The binder covered an exposed stretch of β-sheet on the ester cyclase of Halogeometricum borinquense, along with neighbouring loops and short helical segments. Small and hydrophobic side chains made up the middle of this surface, with charged ones around the rim.

The target sequence: MQTDTQYDPEQSRRNAEKIRRYHEITEGGLAAADEVLAEEVVVHGAFDGEETHGIEAFRERLTDIHDSFSGFSVEIHDIVAQADGGASRWTVSGTFEEPYDGIEPDGERKTNPGISMFRFEDGKIVEIWDREDTHSALQQMGAVPDDA

The starting design, a 94-residue minibinder: MREIVRELENLAGRPPRIYEVRDGDYVLAYVIIPVSDLSLKEILELEKKVKEKAEKLAEKLGEDAEYQVLVDLRNGEIIVAFDFELTEEQKREQ

A model of the two together, with the target as the first chain:
């Protein structure tokens, strides 16, 4: 039985590698998502704000993002993991070319910082909490006014 | 981190939540300030104060420590992320 105070550096390294792989999969190759995600993974938050349940819902959400943003990529600033959890800090980028969430595209490259929190069970990601700077994202998309 | 959380709590007038992950000497920590009761104007005013404070707090964590401030309007949160390497003194206090 694992406890929160148990340090397992090999599992921590494997979980950190899974977080890095997760971010790579979000850039493309969504078919490989089961390498790192549990089948019933739950994702909270994200750019569009909806909670999703299961790998297929995850794939559908990311497909919608890729349909609207070309050249979608993730720059990872830091990853730290433990046996039962993990975290990443990142910046996403993409070119806004097709309507998204009712907002018309401008063809310009967007970048937005974000963070993720992860829960692991048996070496798979079972729960993700994503947070982005949604104020900045909406400003860039023309959905809210720039501040003075 | 306890002192940093207290300083941000005092600045914001509300208790933050913290999520912290550590592997050996490396820490990634998120200090999550709930702001769903505030107007957009108030959130942005607080964000400015938080950014100024976060820079100084990151310096306390070490020369190579980094910080980032996010405004998540969907979840009603101002989030301060810190990534840093623990000093020997900090490791003994954890």

All the structures and binding effects here were model predictions, and experiments might tell a different story. Each mutant was made from the best design so far, called the parent, and compared with it.

The first mutant changed arginine 74 to tyrosine and was predicted to lose a great deal of affinity. From a binder loop, Arg74 had hydrogen-bonded to the backbone of the target's Asp48, while its own backbone bonded to Thr134. The mutant could not be placed on the target with confidence, so any explanation was tentative, but a broad, rigid ring may have fitted this spot poorly.

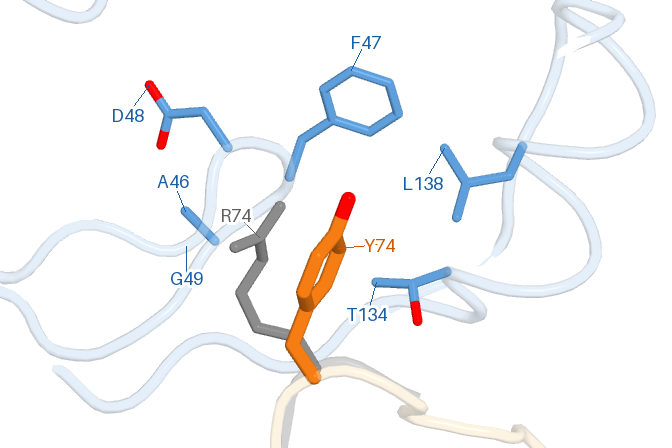
Arginine 74 to tyrosine, overlaid on the parent near the target's Asp48 and Thr134, with the old side chain gray, the new one orange and target residues blue. Here and below, any dashes link polar atoms that lie close in one sampled model; the description keeps to bonds found in a majority of the models.

Next came valine 21 to methionine, glycine 24 to phenylalanine and tyrosine 30 to methionine. Benchmarked against the parent, this mutant ranked lower for predicted binding. Met21, on the first strand, kept much of valine's packing around the target's Val80, but the loop residue Phe24 lost glycine's backbone hydrogen bond to Tyr7. On the second strand, Met30 still touched the target's Ile115 and Met117 but gave up Ala87 and tyrosine's hydrogen bonds to the backbone of Ser88 and Ser116. No single mutation could be blamed.

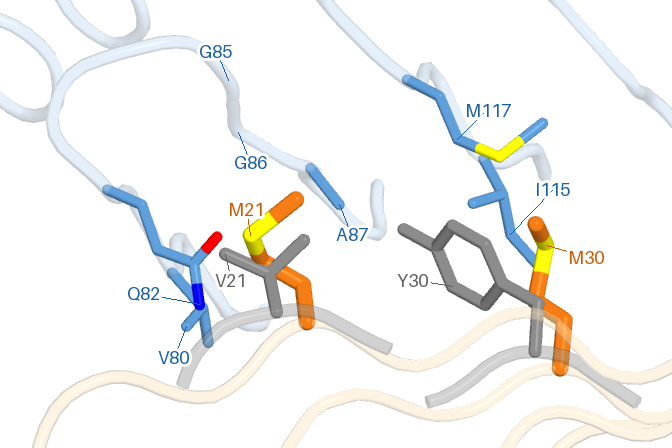
Valine 21 to methionine and tyrosine 30 to methionine, with the target's Val80, Ala87, Ile115 and Met117.

With glutamate 66 to phenylalanine, leucine 73 to tryptophan and arginine 74 to glutamine, the modelled grip was looser than before. The binder adopted another pose, in which Phe66 lay on the target's Met117 and Trp129, Trp73 met Tyr7, and Gln74 found no lasting partner. Gone were Glu66's salt bridge to the target's Arg89 and the loop's hold on Thr134 and His135. The new aromatic contacts apparently did not make up for them.

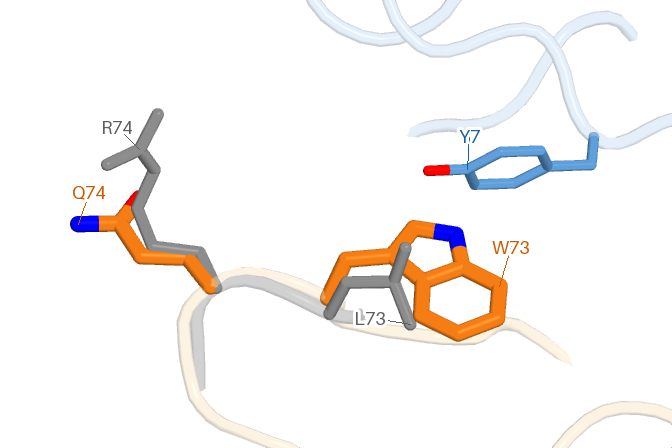
Leucine 73 to tryptophan and arginine 74 to glutamine, with the binders overlaid near the target's Tyr7.

Computed affinity following leucine 28 to isoleucine turned out far lower. Leu28, on the second strand, had nestled among the target's Asp78, Val80, Ala87 and Ser88, and the mutant had no reliable pose. Isoleucine is just as greasy but branches closer to the backbone, which suggested that this site was particular about shape.

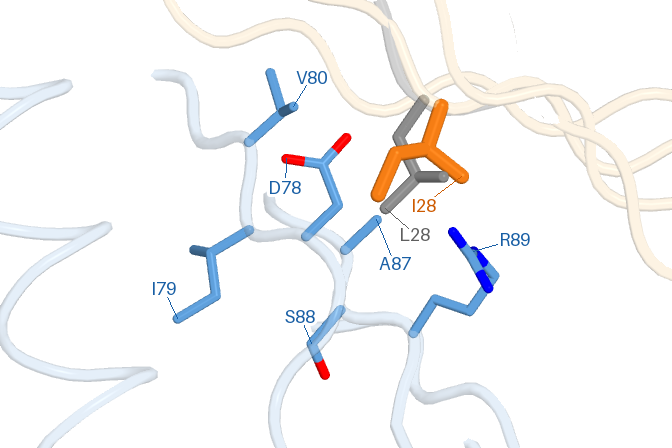
Leucine 28 to isoleucine, overlaid on the parent beside the target's Asp78, Val80, Ala87 and Ser88.

The leucine 44 to phenylalanine mutant behaved in the model as a badly compromised binder. Leu44 had reached from the second helix to the target's His135, whereas Phe44 made no consistent contact. The pose shifted, and the binder's first strand lost contacts with the target's Gly86 and Gln82. The larger ring may have been hard to accommodate in the original arrangement.

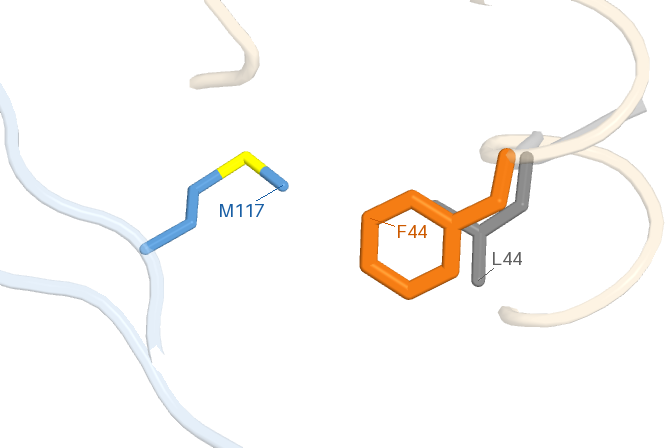
Leucine 44 to phenylalanine, with the binders overlaid and the target's Met117 drawn.

The isoleucine 32 to phenylalanine mutant, set against the parent, was predicted to be a stronger binder. From the second strand, Ile32 had touched only the target's Met117, while Phe32 reached Ile115 as well. The ring probably covered more of this hydrophobic patch, shielding it from water. This mutant became the parent.

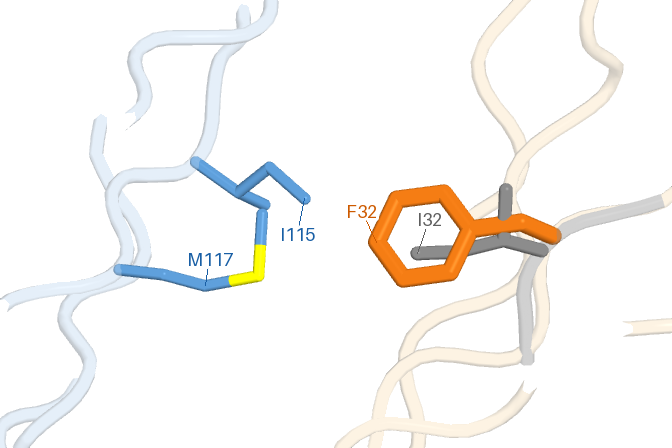
Isoleucine 32 to phenylalanine, with the target's Ile115 and Met117.

The valine 71 to alanine mutant kept its predicted affinity. This third-strand position lost its packing against the target's His135, but its backbone still hydrogen-bonded to Asp133, Thr134 and His135. The main chain seemed to be doing the important work. Like other ties, this mutant was not carried forward.

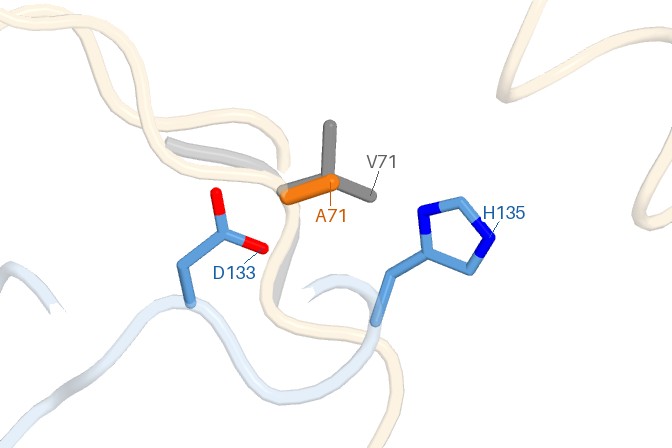
Valine 71 to alanine, with the target's Asp133 and His135.

Glutamate 77 to asparagine ranked level with the parent for computed binding. Glu77, on the fourth strand, had formed a salt bridge with the target's Arg131 in the starting design, but only grazed it in the current parent. Asn77 made no regular contact, and there had probably been little left to lose.

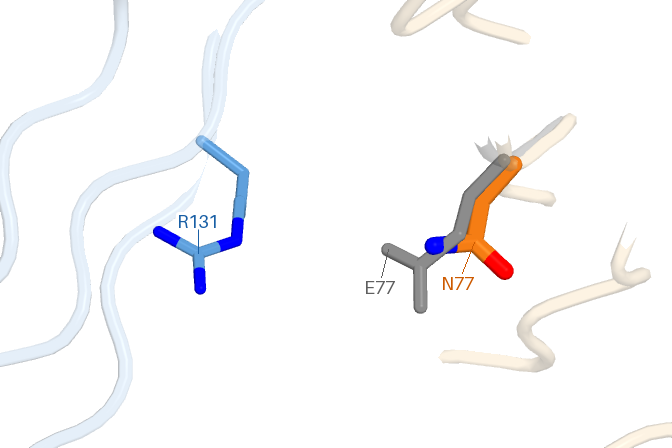
Glutamate 77 to asparagine, with the target's Arg131.

After aspartate 23 to glutamate, glycine 24 to serine and valine 69 to serine, the modelled grip was about as tight as before. At the end of the first strand, the longer Glu23 kept the hydrogen bond to the target's Tyr7 and added one to Ser12, while Ser24 lost glycine's backbone bond to Tyr7. Ser69, on the third strand, merely brushed the target's Asp133, as valine had. The gains and losses may have cancelled, or may all have been minor.

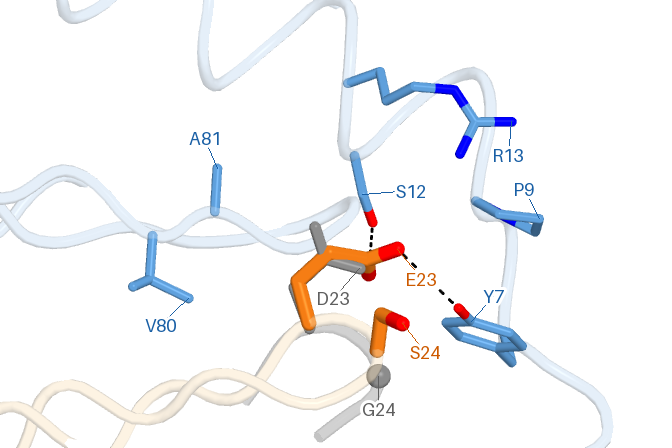
Aspartate 23 to glutamate and glycine 24 to serine, with the target's Tyr7 and Ser12.

Predicted affinity following aspartate 23 to leucine was essentially unchanged. Leu23 rested against the target's Ser12, and the hydrogen bonds from binder positions 23 and 24 to Tyr7 both disappeared. This pointed to a forgiving edge of the interface, where polar contacts compete with water and often add little.

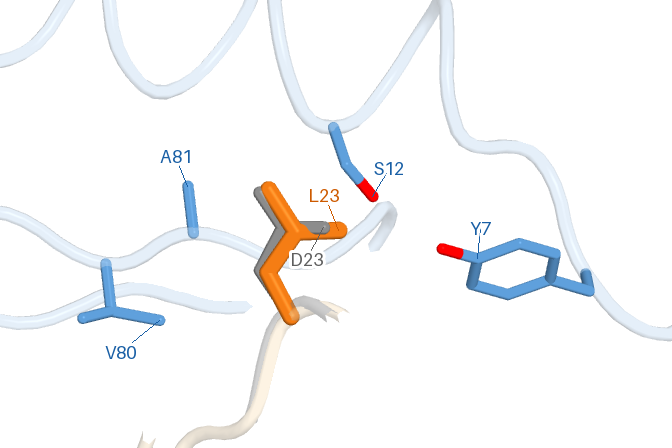
Aspartate 23 to leucine, with the target's Tyr7 and Ser12.

A mutant combining tyrosine 30 to phenylalanine, arginine 74 to proline and asparagine 75 to arginine behaved in the model as an improved binder. Phe30 lost the hydrogen bond to the target's Ser88 but kept the ring packed on Ala87, Ile115 and Met117. Pro74 gave up the bonds to the target's Asp48 and Thr134, yet still leaned on Thr134 and may have stiffened the loop. Next to it, Arg75 gained a hydrogen bond to the backbone of the target's Ala46, despite lying against the similarly charged Arg131. The binder's Leu40 also came into contact with His135.

The credit could not be divided among the mutations, and all three passed into the new parent. Arginine's bond to Asp48 was evidently dispensable in this setting, so its loss was unlikely to be the whole story for tyrosine at position 74.

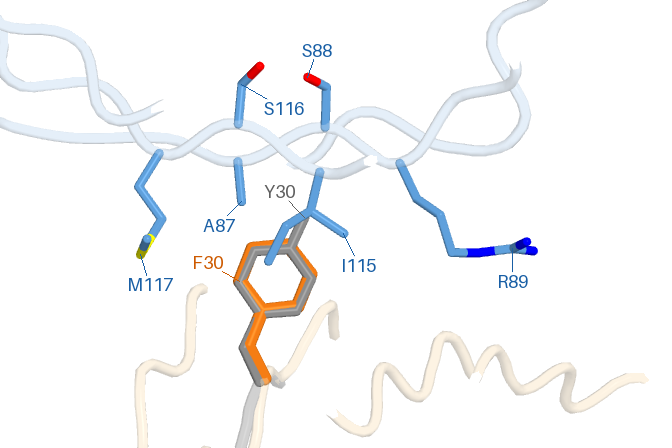
Tyrosine 30 to phenylalanine, with the target's Ala87, Ser88, Ile115 and Met117.

The leucine 28 to glutamine mutant was predicted to be a much weaker binder than this parent. As with isoleucine, no dependable pose emerged. Glutamine is close to leucine in size but would bring a polar amide against the target's Val80 and Ala87. Together, the two substitutions suggested that the site needed both leucine's shape and its hydrophobicity.

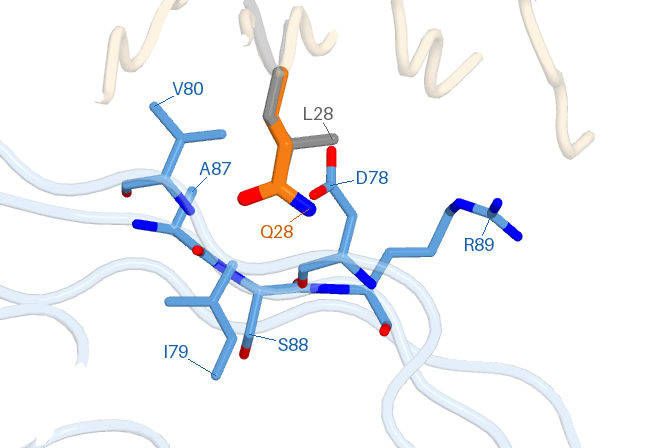
Leucine 28 to glutamine, overlaid on the parent beside the target's Asp78, Val80, Ala87 and Ser88.

The leucine 73 to tyrosine mutant held on to its predicted affinity. Tyr73 kept the loop's backbone bond to the target's Thr134, added a hydrogen bond to His135 and extended its packing to Thr134 and Leu138. The binder's Leu40 lost touch with His135, however, which may have offset those additions.

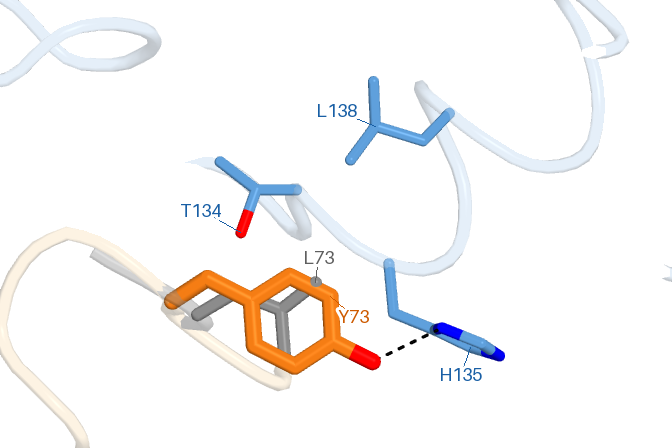
Leucine 73 to tyrosine, with the target's Thr134, His135 and Leu138.

Aspartate 72 to serine ranked below the parent for computed binding. Asp72, at the end of the third strand, had formed a salt bridge with the target's Arg131, which the neutral serine hardly reached. The binder's Arg75 also lost its bond to Ala46, and its Gly24 the bond to Tyr7. The negative charge may have helped two arginines, one from each protein, to sit close together.

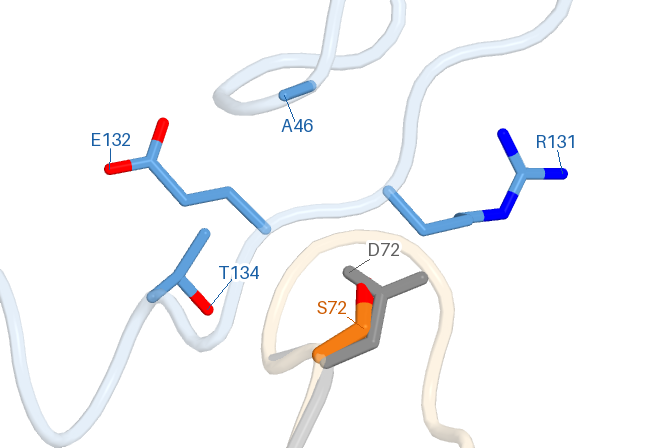
Aspartate 72 to serine, with the target's Ala46, Arg131, Glu132 and Thr134.

With arginine 22 to glutamine, the modelled grip was neither tighter nor looser. Both residues hydrogen-bonded to the target's Gln82 through the backbone of the binder's first strand, so the side chain probably mattered little.

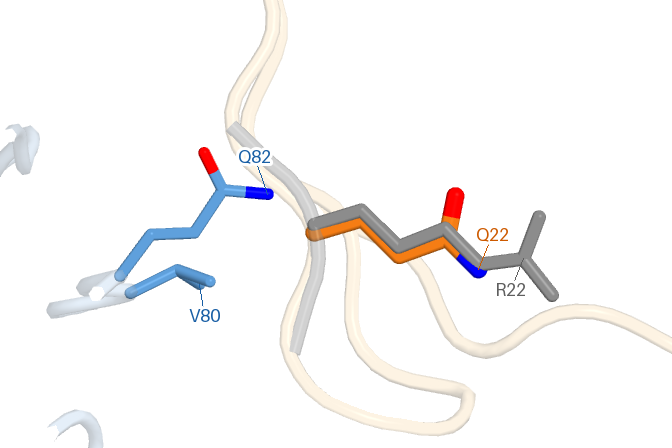
Arginine 22 to glutamine, with the target's Val80 and Gln82.

The best design overall carried four mutations: tyrosine 30 to phenylalanine, isoleucine 32 to phenylalanine, arginine 74 to proline and asparagine 75 to arginine. It was predicted to bind far better than the starting design, with a confidently modelled interface.

Its sequence: MREIVRELENLAGRPPRIYEVRDGDYVLAFVFIPVSDLSLKEILELEKKVKEKAEKLAEKLGEDAEYQVLVDLPRGEIIVAFDFELTEEQKREQ

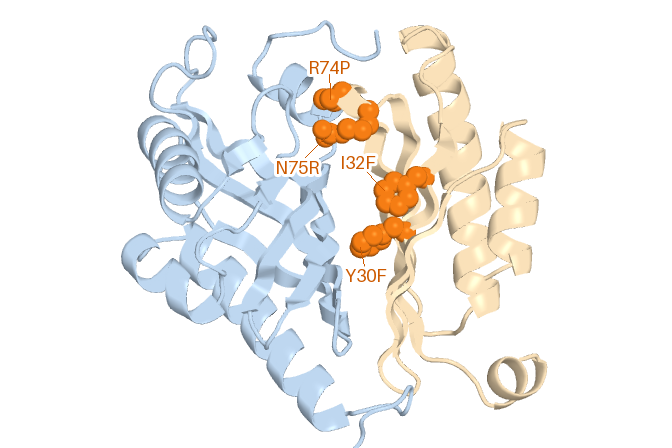
The final complex, with the target pale blue, the binder pale orange and side chains that differ from the start shown as orange spheres.

For this target, the predictions favored a hydrophobic second strand in the binder: leucine at 28 against the target's Val80 and Ala87, and aromatic rings at 30 and 32 over Ile115 and Met117. They also favored leucine at binder position 44 beside the target's His135, an acid at 72 facing Arg131, and a backbone at 71 and 73 positioned to bond with Thr134. Proline at 74 and arginine at 75 were supported only as a package with Phe30. Binder positions 22, 23 and 77, and the side chain at 71, tolerated the changes tried. The choices to avoid, by these predictions, were isoleucine or glutamine at 28, phenylalanine at 44, tyrosine at 74 and loss of the charge at 72.